A single phenylalanine stands out in the site we are looking at, on a helix it shares with a histidine, a glutamine and two leucines. The target is a winged helix-turn-helix transcriptional regulator from the Terrabacteria group, possibly just one domain of it.

Here is the target: MMDVGRREVMVGTDGADGTAVELTPTEFTLLHTLLQSPGYVFTRSELIERGLGHEYLGMDRTLDSHIKNLRRKIEPDPKNPTLIQTVYGIGYRLAEP

And here is our starting design, a 78-residue minibinder: SELEEDIRRARRAYRRAVARGLFSETTQELFEIGYRQFRSAMREKKPGRARIAFRIMRRLLARILRAEDEEEEEEEEE

Folding the sequences together gives this model.
């Protein structure tokens, strides 16, 4: 059970003190996009356009890094993601059980 | 149902945290979208989708409130 947690209700200072997890603008846009259509496989191009802009240099590696960072913030175990799934050769989706 | 009770508790904790200024506007927006997706999934009788939305909402809440991960003290490890 991952519910280890005692909650620290003193959190009002994100960042240095706690595990404060504010999503970067890019991470927000990616999660926002995935949440709009759970189960839909968004291509890498679709995600790059919505999160990074139409023609972004280094698109594939930049997207993958943002997904990795997003997983670190929202997955119970980022090494074994169960919320954001990679669809090999295509892109990413929000899991659909 | 247990899932609906869980979402009610999470929304209550969320509202308290918002009142205390503990959530950024972007995190509030994500929580609200997660809640809408949860309700839509329950209306469509898709509890698996609802469960996914709830888990995202719970993670957002726990991260913001500095989740008390008693068995998951690795946060110091980052």
């Amino acid at each position: 059970m991952m519910d280890v947690g005692r909650r620290e209700v003193m959190v009002g200072t994100d960042g240095a003190d706690g595990t404060a997890v504010e999503l970067t603008p890019t991470e927000f846009t990616l999660l926002h996009t995935l949440l709009q259509s759970p189960g839909y496989v968004f291509t890498r191009s679709e995600l790059i356009e919505r999160g990074l802009g139409h023609e972004y240099l280094g698109m594939d590696r930049t997207l993958d890094s943002h997904i990795k960072n997003l997983r670190r913030k929202i997955e119970p175990d980022p090494k074994n993601p169960t919320l954001i799934q990679t669809v090999y050769g295509i892109g990413y989706r929000l899991a659909e059980p | 149902s247990e899932l609906e009770e869980d979402i009610r508790r999470a929304r209550r904790a969320y509202r308290r945290a918002v009142a205390r200024g503990l959530f950024s506007e972007t995190t509030q927006e994500l929580f609200e979208i997660g809640y809408r997706q949860f309700r839509s999934a329950m209306r469509e009788k898709k509890p698996g989708r609802a469960r996914i939305a709830f888990r995202i909402m719970r993670r957002l809440l726990a991260r913001i409130l500095r989740a008390e991960d008693e068995e998951e003290e690795e946060e110091e490890e980052e």

Every structure and binding effect you will hear about comes from calculation, with nothing measured. The starting design has no reliably predicted position on the target. Each round applies one or more swaps to the binder and compares the result with the current lead, the best design so far.

We begin on the binder's second helix, with isoleucine 33 to leucine. This is expected to help, and it becomes the current lead. The binder now has a credible placement, with Leu33 resting against the target's His32, Leu35 and Gln36. The two side chains are equally large and similarly greasy, so the gain presumably comes from shape, or from leucine's greater comfort in a helix.

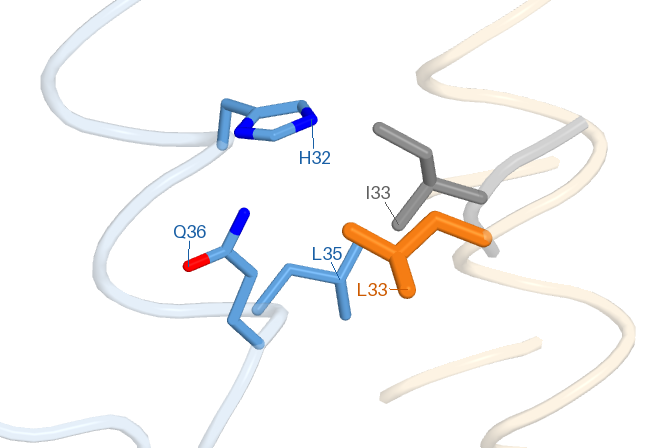
Isoleucine 33 to leucine beside the target's His32, Leu35 and Gln36, with the old side chain gray, the new one orange and target residues blue. Here and below, any dashes link polar atoms that lie close in one sampled model; the description keeps to bonds found in a majority of the models.

Round two pairs isoleucine 52 to leucine with isoleucine 56 to tryptophan, on the third helix. The variant is predicted to bind far worse. In the lead, Ile52 lies against the target's Leu83, Ala95 and Pro97, and Ile56 against its Leu31 and Leu94. After the swaps, the binder's placement becomes uncertain. Tryptophan may be too bulky here, but we cannot separate the two changes.

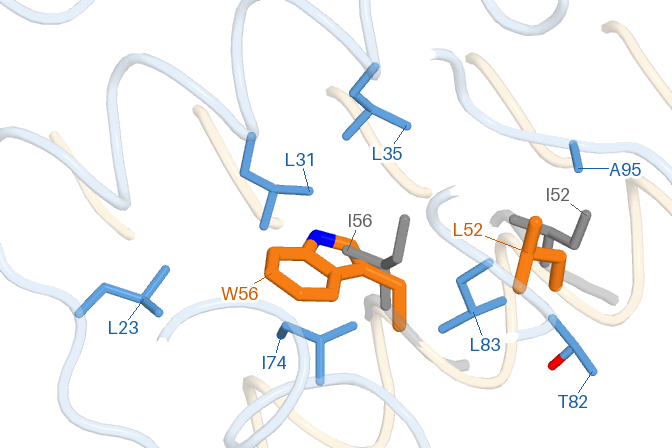
Isoleucine 52 to leucine and isoleucine 56 to tryptophan, overlaid on the earlier pose near target residues including Leu31, Leu83 and Ala95.

Next comes glutamine 37 to arginine, which is expected to hurt. The binder's Gln37 hydrogen-bonds to the backbone of the target's Leu35 and nestles against Leu35 and Pro38. With arginine, no dependable pose emerges. Arginine can donate hydrogen bonds too, but perhaps it is too long to make this one.

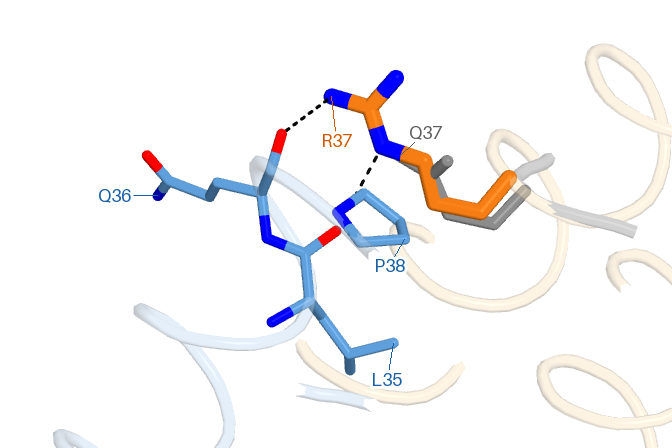
Glutamine 37 to arginine, with the target's Leu35, Gln36 and Pro38.

Round four combines isoleucine 52 to tyrosine and isoleucine 56 to lysine, and predicted binding is far worse. The isoleucines' nonpolar contacts give way to a binder with no settled position. A large ring and a charge both seem awkward on this greasy patch, though either could be responsible.

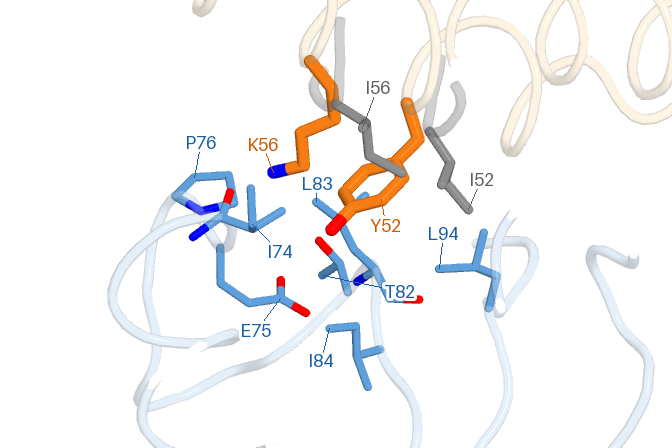
Isoleucine 52 to tyrosine and isoleucine 56 to lysine, superimposed on the earlier pose near target residues including Ile74, Leu83 and Leu94.

Back on the second helix, we take glutamate 29 to leucine. We expect this to hurt badly. The binder's Glu29 forms a hydrogen bond with the target's His32, which a leucine side chain cannot do, and the variant cannot be placed with confidence. That polar link may help hold the helix in register.

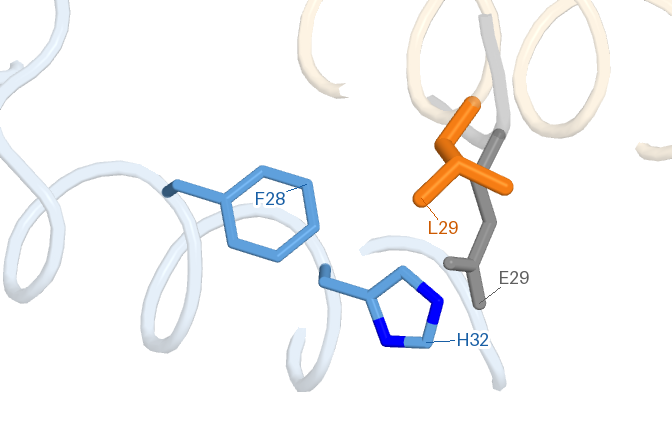
Glutamate 29 to leucine, set onto the earlier pose beside the target's Phe28 and His32.

With glutamine 37 to leucine, the design is predicted to bind worse. Leucine might seem a natural neighbor for the target's Leu35 and Pro38, but it has no amide to bond with the backbone, and the pose becomes unreliable.

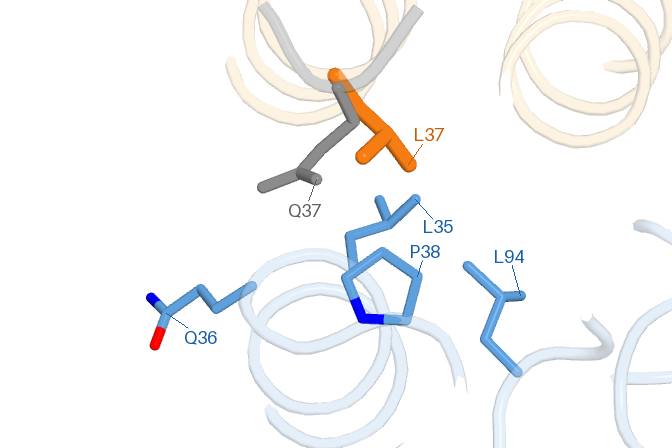
Glutamine 37 to leucine among the target's Leu35, Gln36, Pro38 and Leu94.

Round seven takes glutamine 37 to phenylalanine, and the predicted harm is large. Again there is no trustworthy placement. The ring cannot replace glutamine's hydrogen bond, and its bulk may add crowding near the target's Leu35 and Pro38.

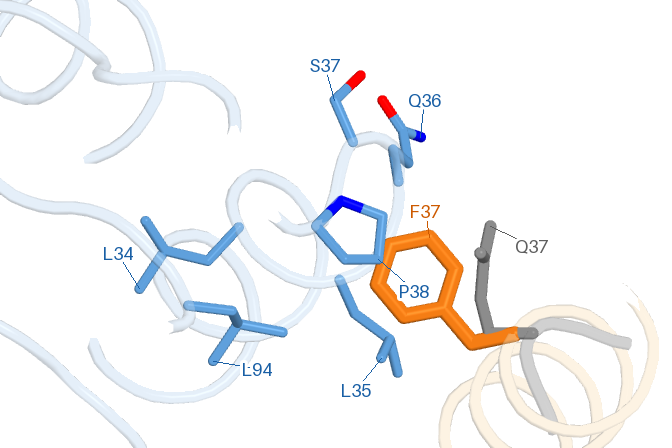
Glutamine 37 to phenylalanine, overlaid on the earlier pose along the target's Leu34 to Pro38 and Leu94.

Now we make arginine 59 to asparagine together with arginine 66 to lysine. The pair is expected to hurt, and it leaves the pose in doubt. The binder's Arg59 had lain against the target's Ile74 and hydrogen-bonded to its backbone, while Arg66 had no lasting contact. Asparagine's short reach is the natural suspect, although it is not tested alone.

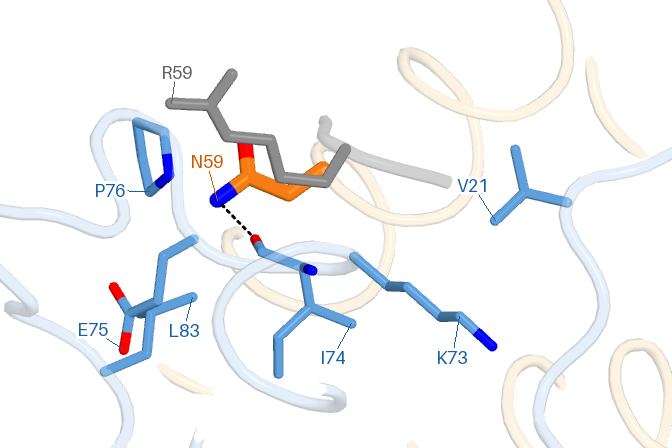
Arginine 59 to asparagine, with target residues including Lys73, Ile74, Pro76 and Leu83.

In round nine it is alanine 62 to serine. This design is predicted to bind better and takes over as the current lead. Ala62 only grazed the target's Ala20, and serine keeps no regular contact at all. The binder shifts, however, and its Arg59 gains a hydrogen bond to the backbone of the target's Lys73. Any benefit is probably indirect.

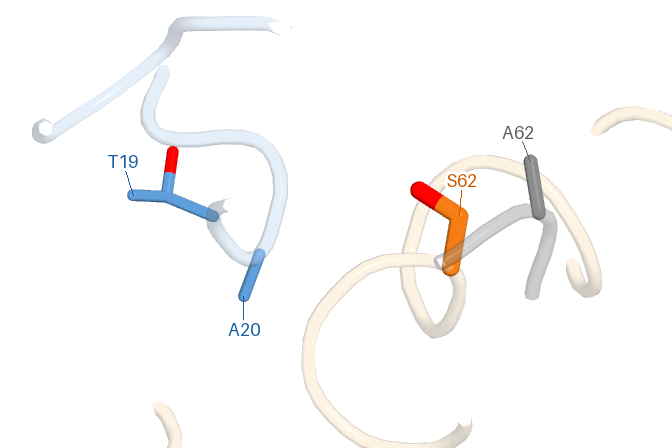
Alanine 62 to serine, near the target's Thr19 and Ala20.

Threonine 26 to aspartate is expected to help, and we carry it forward. Old and new side chains both lean on the target's Phe28. The pose moves, with the binder's Arg59 giving up its bond to Lys73 and settling against the target's Pro76. Aspartate often stabilizes the start of a helix, which may matter here, but the contacts give no clear explanation.

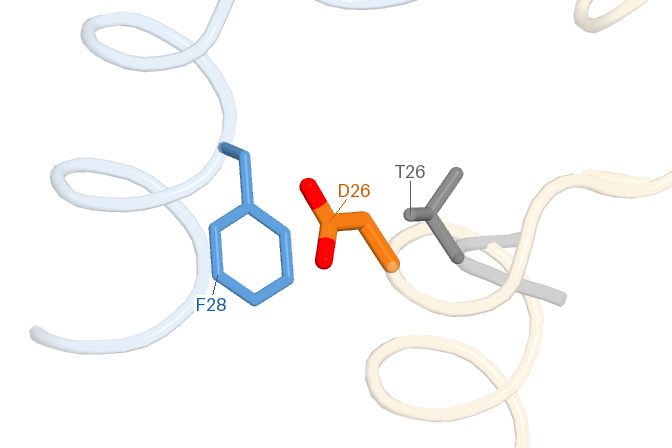
Threonine 26 to aspartate beside the target's Phe28.

Round eleven changes leucine 33 to methionine, and the prediction is for worse binding. Methionine meets the same target residues, His32, Leu35 and Gln36, but the binder moves. Its Glu29 stops packing against His32, and its Gln37 loses both its packing against Leu35 and a hydrogen bond to the Gln36 backbone. Leucine's particular shape seems to seat these neighbors better.

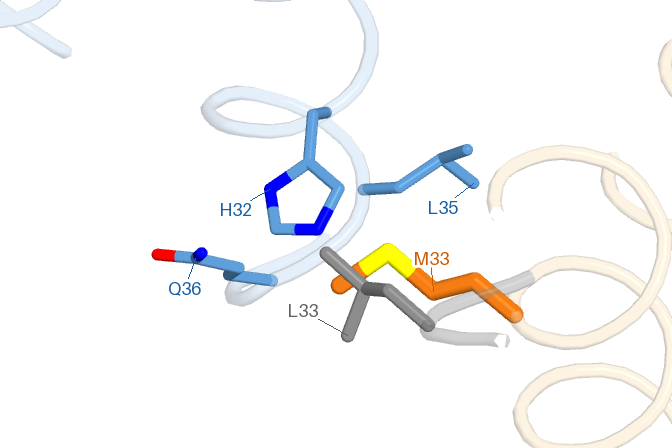
Leucine 33 to methionine, facing the target's His32, Leu35 and Gln36.

We turn to arginine 49 to tyrosine, which is expected to hurt. Arginine rested on the target's Pro38, whereas tyrosine lies against its Glu96 and Pro97. As the pose adjusts, the binder's Gln37 loses its bond to the Leu35 backbone, and Arg59 leaves Pro76. The new contacts apparently do not repay those losses.

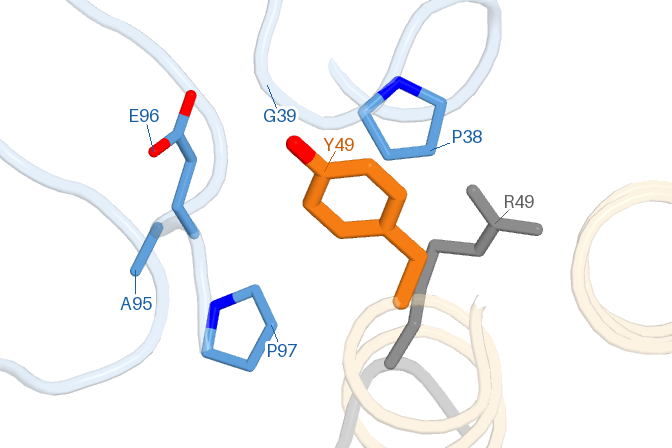
Arginine 49 to tyrosine, with the target's Pro38, Gly39, Ala95, Glu96 and Pro97.

Round thirteen brings lysine 46 to arginine and glutamate 74 to arginine. Together they are predicted to improve binding, and both join the current lead. In a binder loop, Lys46 only brushed the target's Glu96, while Arg46 forms a salt bridge with it. Binder position 74 has no persistent contact either way. The bridge is a plausible cause, but the second swap also changes the overall charge, so the credit stays with the pair.

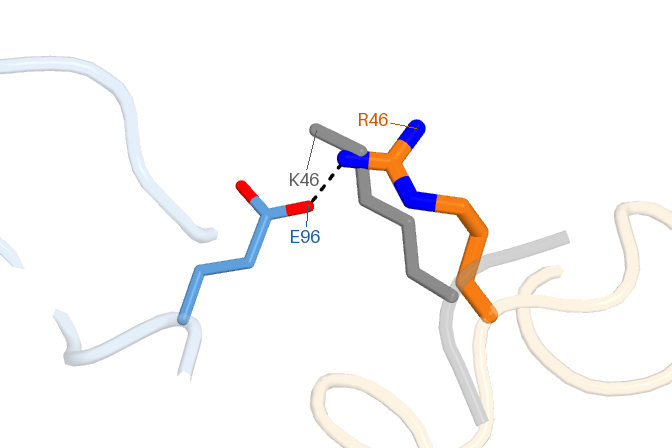
Lysine 46 to arginine near the target's Glu96, with the old binder overlaid on the new pose.

For arginine 55 to glutamine, predicted binding is about the same, so the lead keeps arginine. Both side chains lie against the target's Leu83. That suggests the contact in this pose uses the side chain's carbon stem and has little need of its charge.

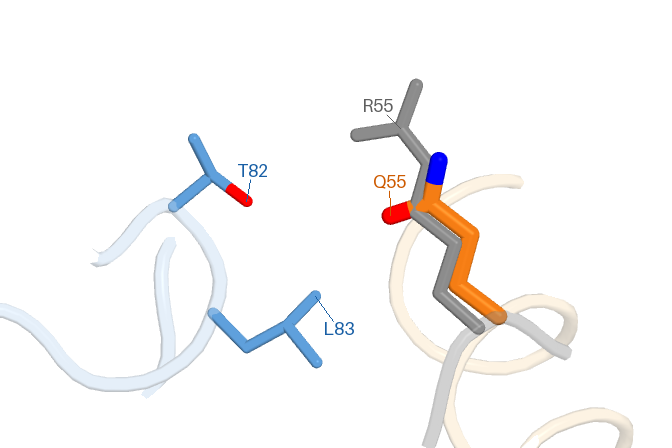
Arginine 55 to glutamine, next to the target's Thr82 and Leu83.

Then we have leucine 30 to threonine with isoleucine 56 to leucine, a combination predicted to bind far worse. The binder's Leu30 had fitted against the target's Phe28, Leu31 and His32, and Ile56 against Leu31 and Leu94. Now no convincing pose remains. The smaller, more polar threonine may leave a gap, or position 56 may need isoleucine's shape; this round cannot tell us which.

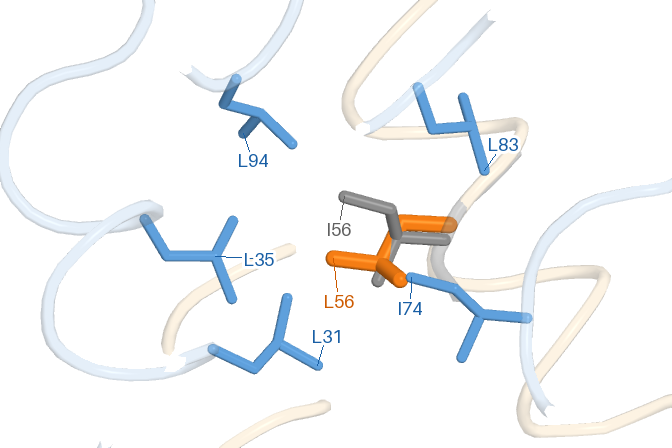
Isoleucine 56 to leucine, among the target's Leu31, Leu35, Ile74, Leu83 and Leu94.

Round sixteen repeats glutamine 37 to arginine on the current lead, and it is again expected to hurt. This time we have a pose to inspect, though a shifted one. Arginine keeps the packing against the target's Leu35 and Pro38 but lacks glutamine's hydrogen bonds to the backbone of Leu35 and Gln36. Backbone bonding therefore looks like glutamine's advantage, which also fits the leucine and phenylalanine results.

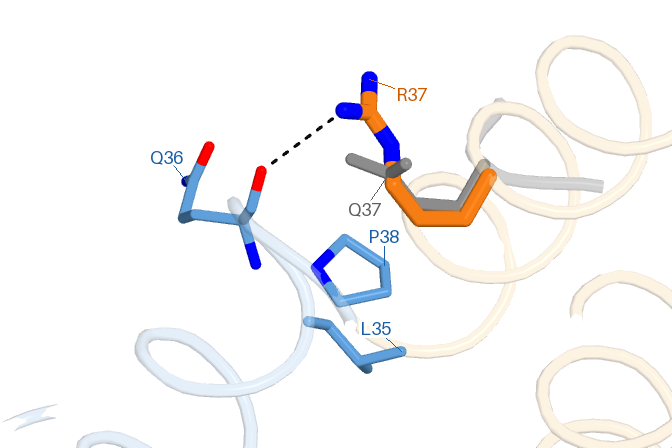
Glutamine 37 to arginine in the later design, beside the target's Leu35, Gln36 and Pro38.

After threonine 27 to methionine, the design is predicted to bind better and becomes the current lead. Threonine skimmed the target's Val21; methionine also reaches Glu22 and Leu23, but only lightly. The binder repositions, and its Arg51 replaces Arg46 in the salt bridge to the target's Glu96. Its Ile52 gains contact with Pro38, and its Gln37 trades its hold on Leu35 for packing against Gln36. The gain may owe more to this rearrangement than to methionine's own contacts.

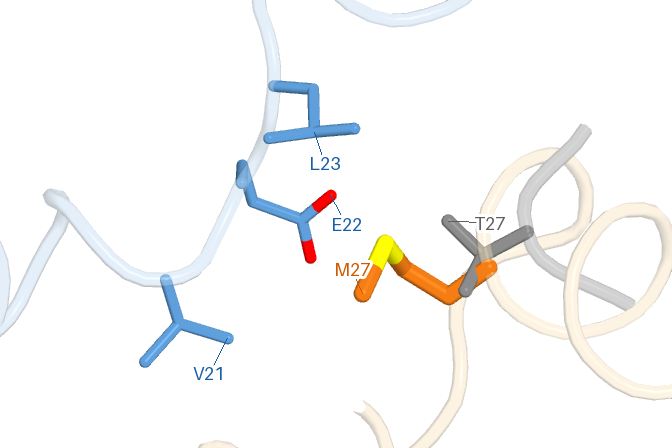
Threonine 27 to methionine by the target's Val21, Glu22 and Leu23, with the old binder superimposed on the new pose.

Next door, aspartate 26 to methionine is expected to hurt. Both touch the target's Phe28, but the pose changes. The binder's Arg49 takes the Glu96 salt bridge from Arg51, Ile52 exchanges the target's Pro38 for Pro97, and Leu60 meets the target's Ile74. These trades do not readily explain the result, but a greasier residue beside the ring is evidently no guarantee of gain.

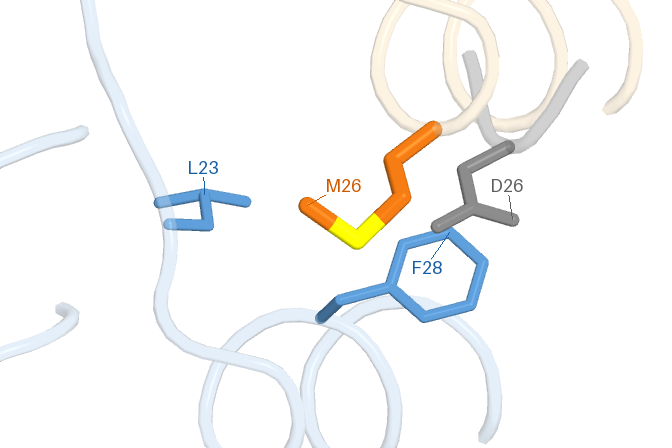
Aspartate 26 to methionine, with the target's Leu23 and Phe28.

Round nineteen is methionine 27 to glutamate, for which we predict worse binding. Glutamate brushes the target's Val21 and Glu22 but no longer Leu23. In the shifted pose, the binder's Gln37 regains its packing against Leu35, while Arg51 loses its salt bridge and Ile52 comes away from Pro38 and Glu96. Repulsion from the target's Glu22 could contribute.

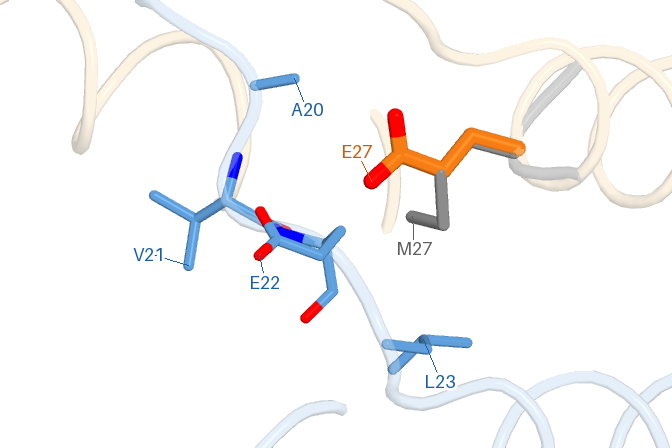
Methionine 27 to glutamate alongside the target's Ala20 to Leu23, with the old binder placed on the new pose.

That leaves the design from round seventeen as the best overall. It carries Asp26, Met27, Leu33, Arg46, Ser62 and Arg74, has a confidently modelled interface, and is predicted to bind far better than the start.

Its sequence is: SELEEDIRRARRAYRRAVARGLFSEDMQELFELGYRQFRSAMREKRPGRARIAFRIMRRLLSRILRAEDEEEEREEEE

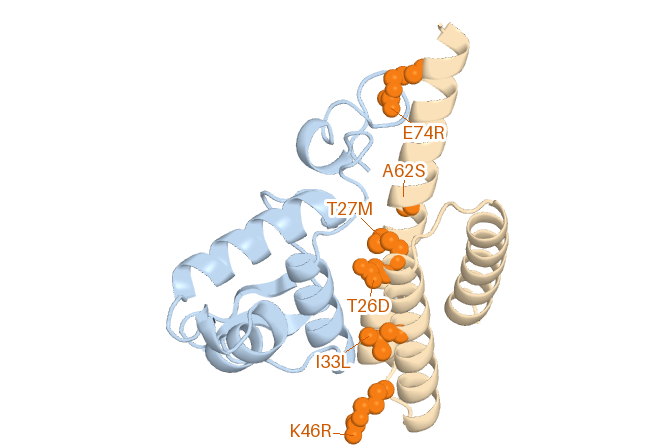
The whole final complex, with the target pale blue, the binder pale orange and side chains that differ from the start as orange spheres.

So what does this target want? The predictions favor a nonpolar core shared between two binder helices. Leu30 and Leu33 cover the target helix from Phe28 to Gln36, with leucine preferred over isoleucine or methionine at 33. Ile52 and Ile56 cover the patch around the target's Leu35, Pro38, Leu83 and Leu94. Keeping positions 30, 52 and 56 is the safer choice, although they were only changed in pairs.

Around that core, the predictions favor well-placed polar groups: binder Glu29 for the target's His32, and binder Gln37 for the backbone near Gln36. Arginines line the third helix in the final model, with Arg51 bridging to the target's Glu96, Arg55 bonding to Thr82, Arg59 lying on Pro76 and Leu83, and Arg63 reaching the Lys73 backbone. Position 55 tolerated glutamine in an earlier pose. At the edges, aspartate is favored at 26, methionine at 27 and serine at 62, apparently for indirect reasons.

The predictions argue against greasy replacements for the hydrogen bonders at 29 and 37, against arginine at 37 or tyrosine at 49, and against an acid at 27, facing the target's Glu22. They also favor judging each swap across the whole interface, since a side chain can keep all its own partners while the binder loses contacts elsewhere.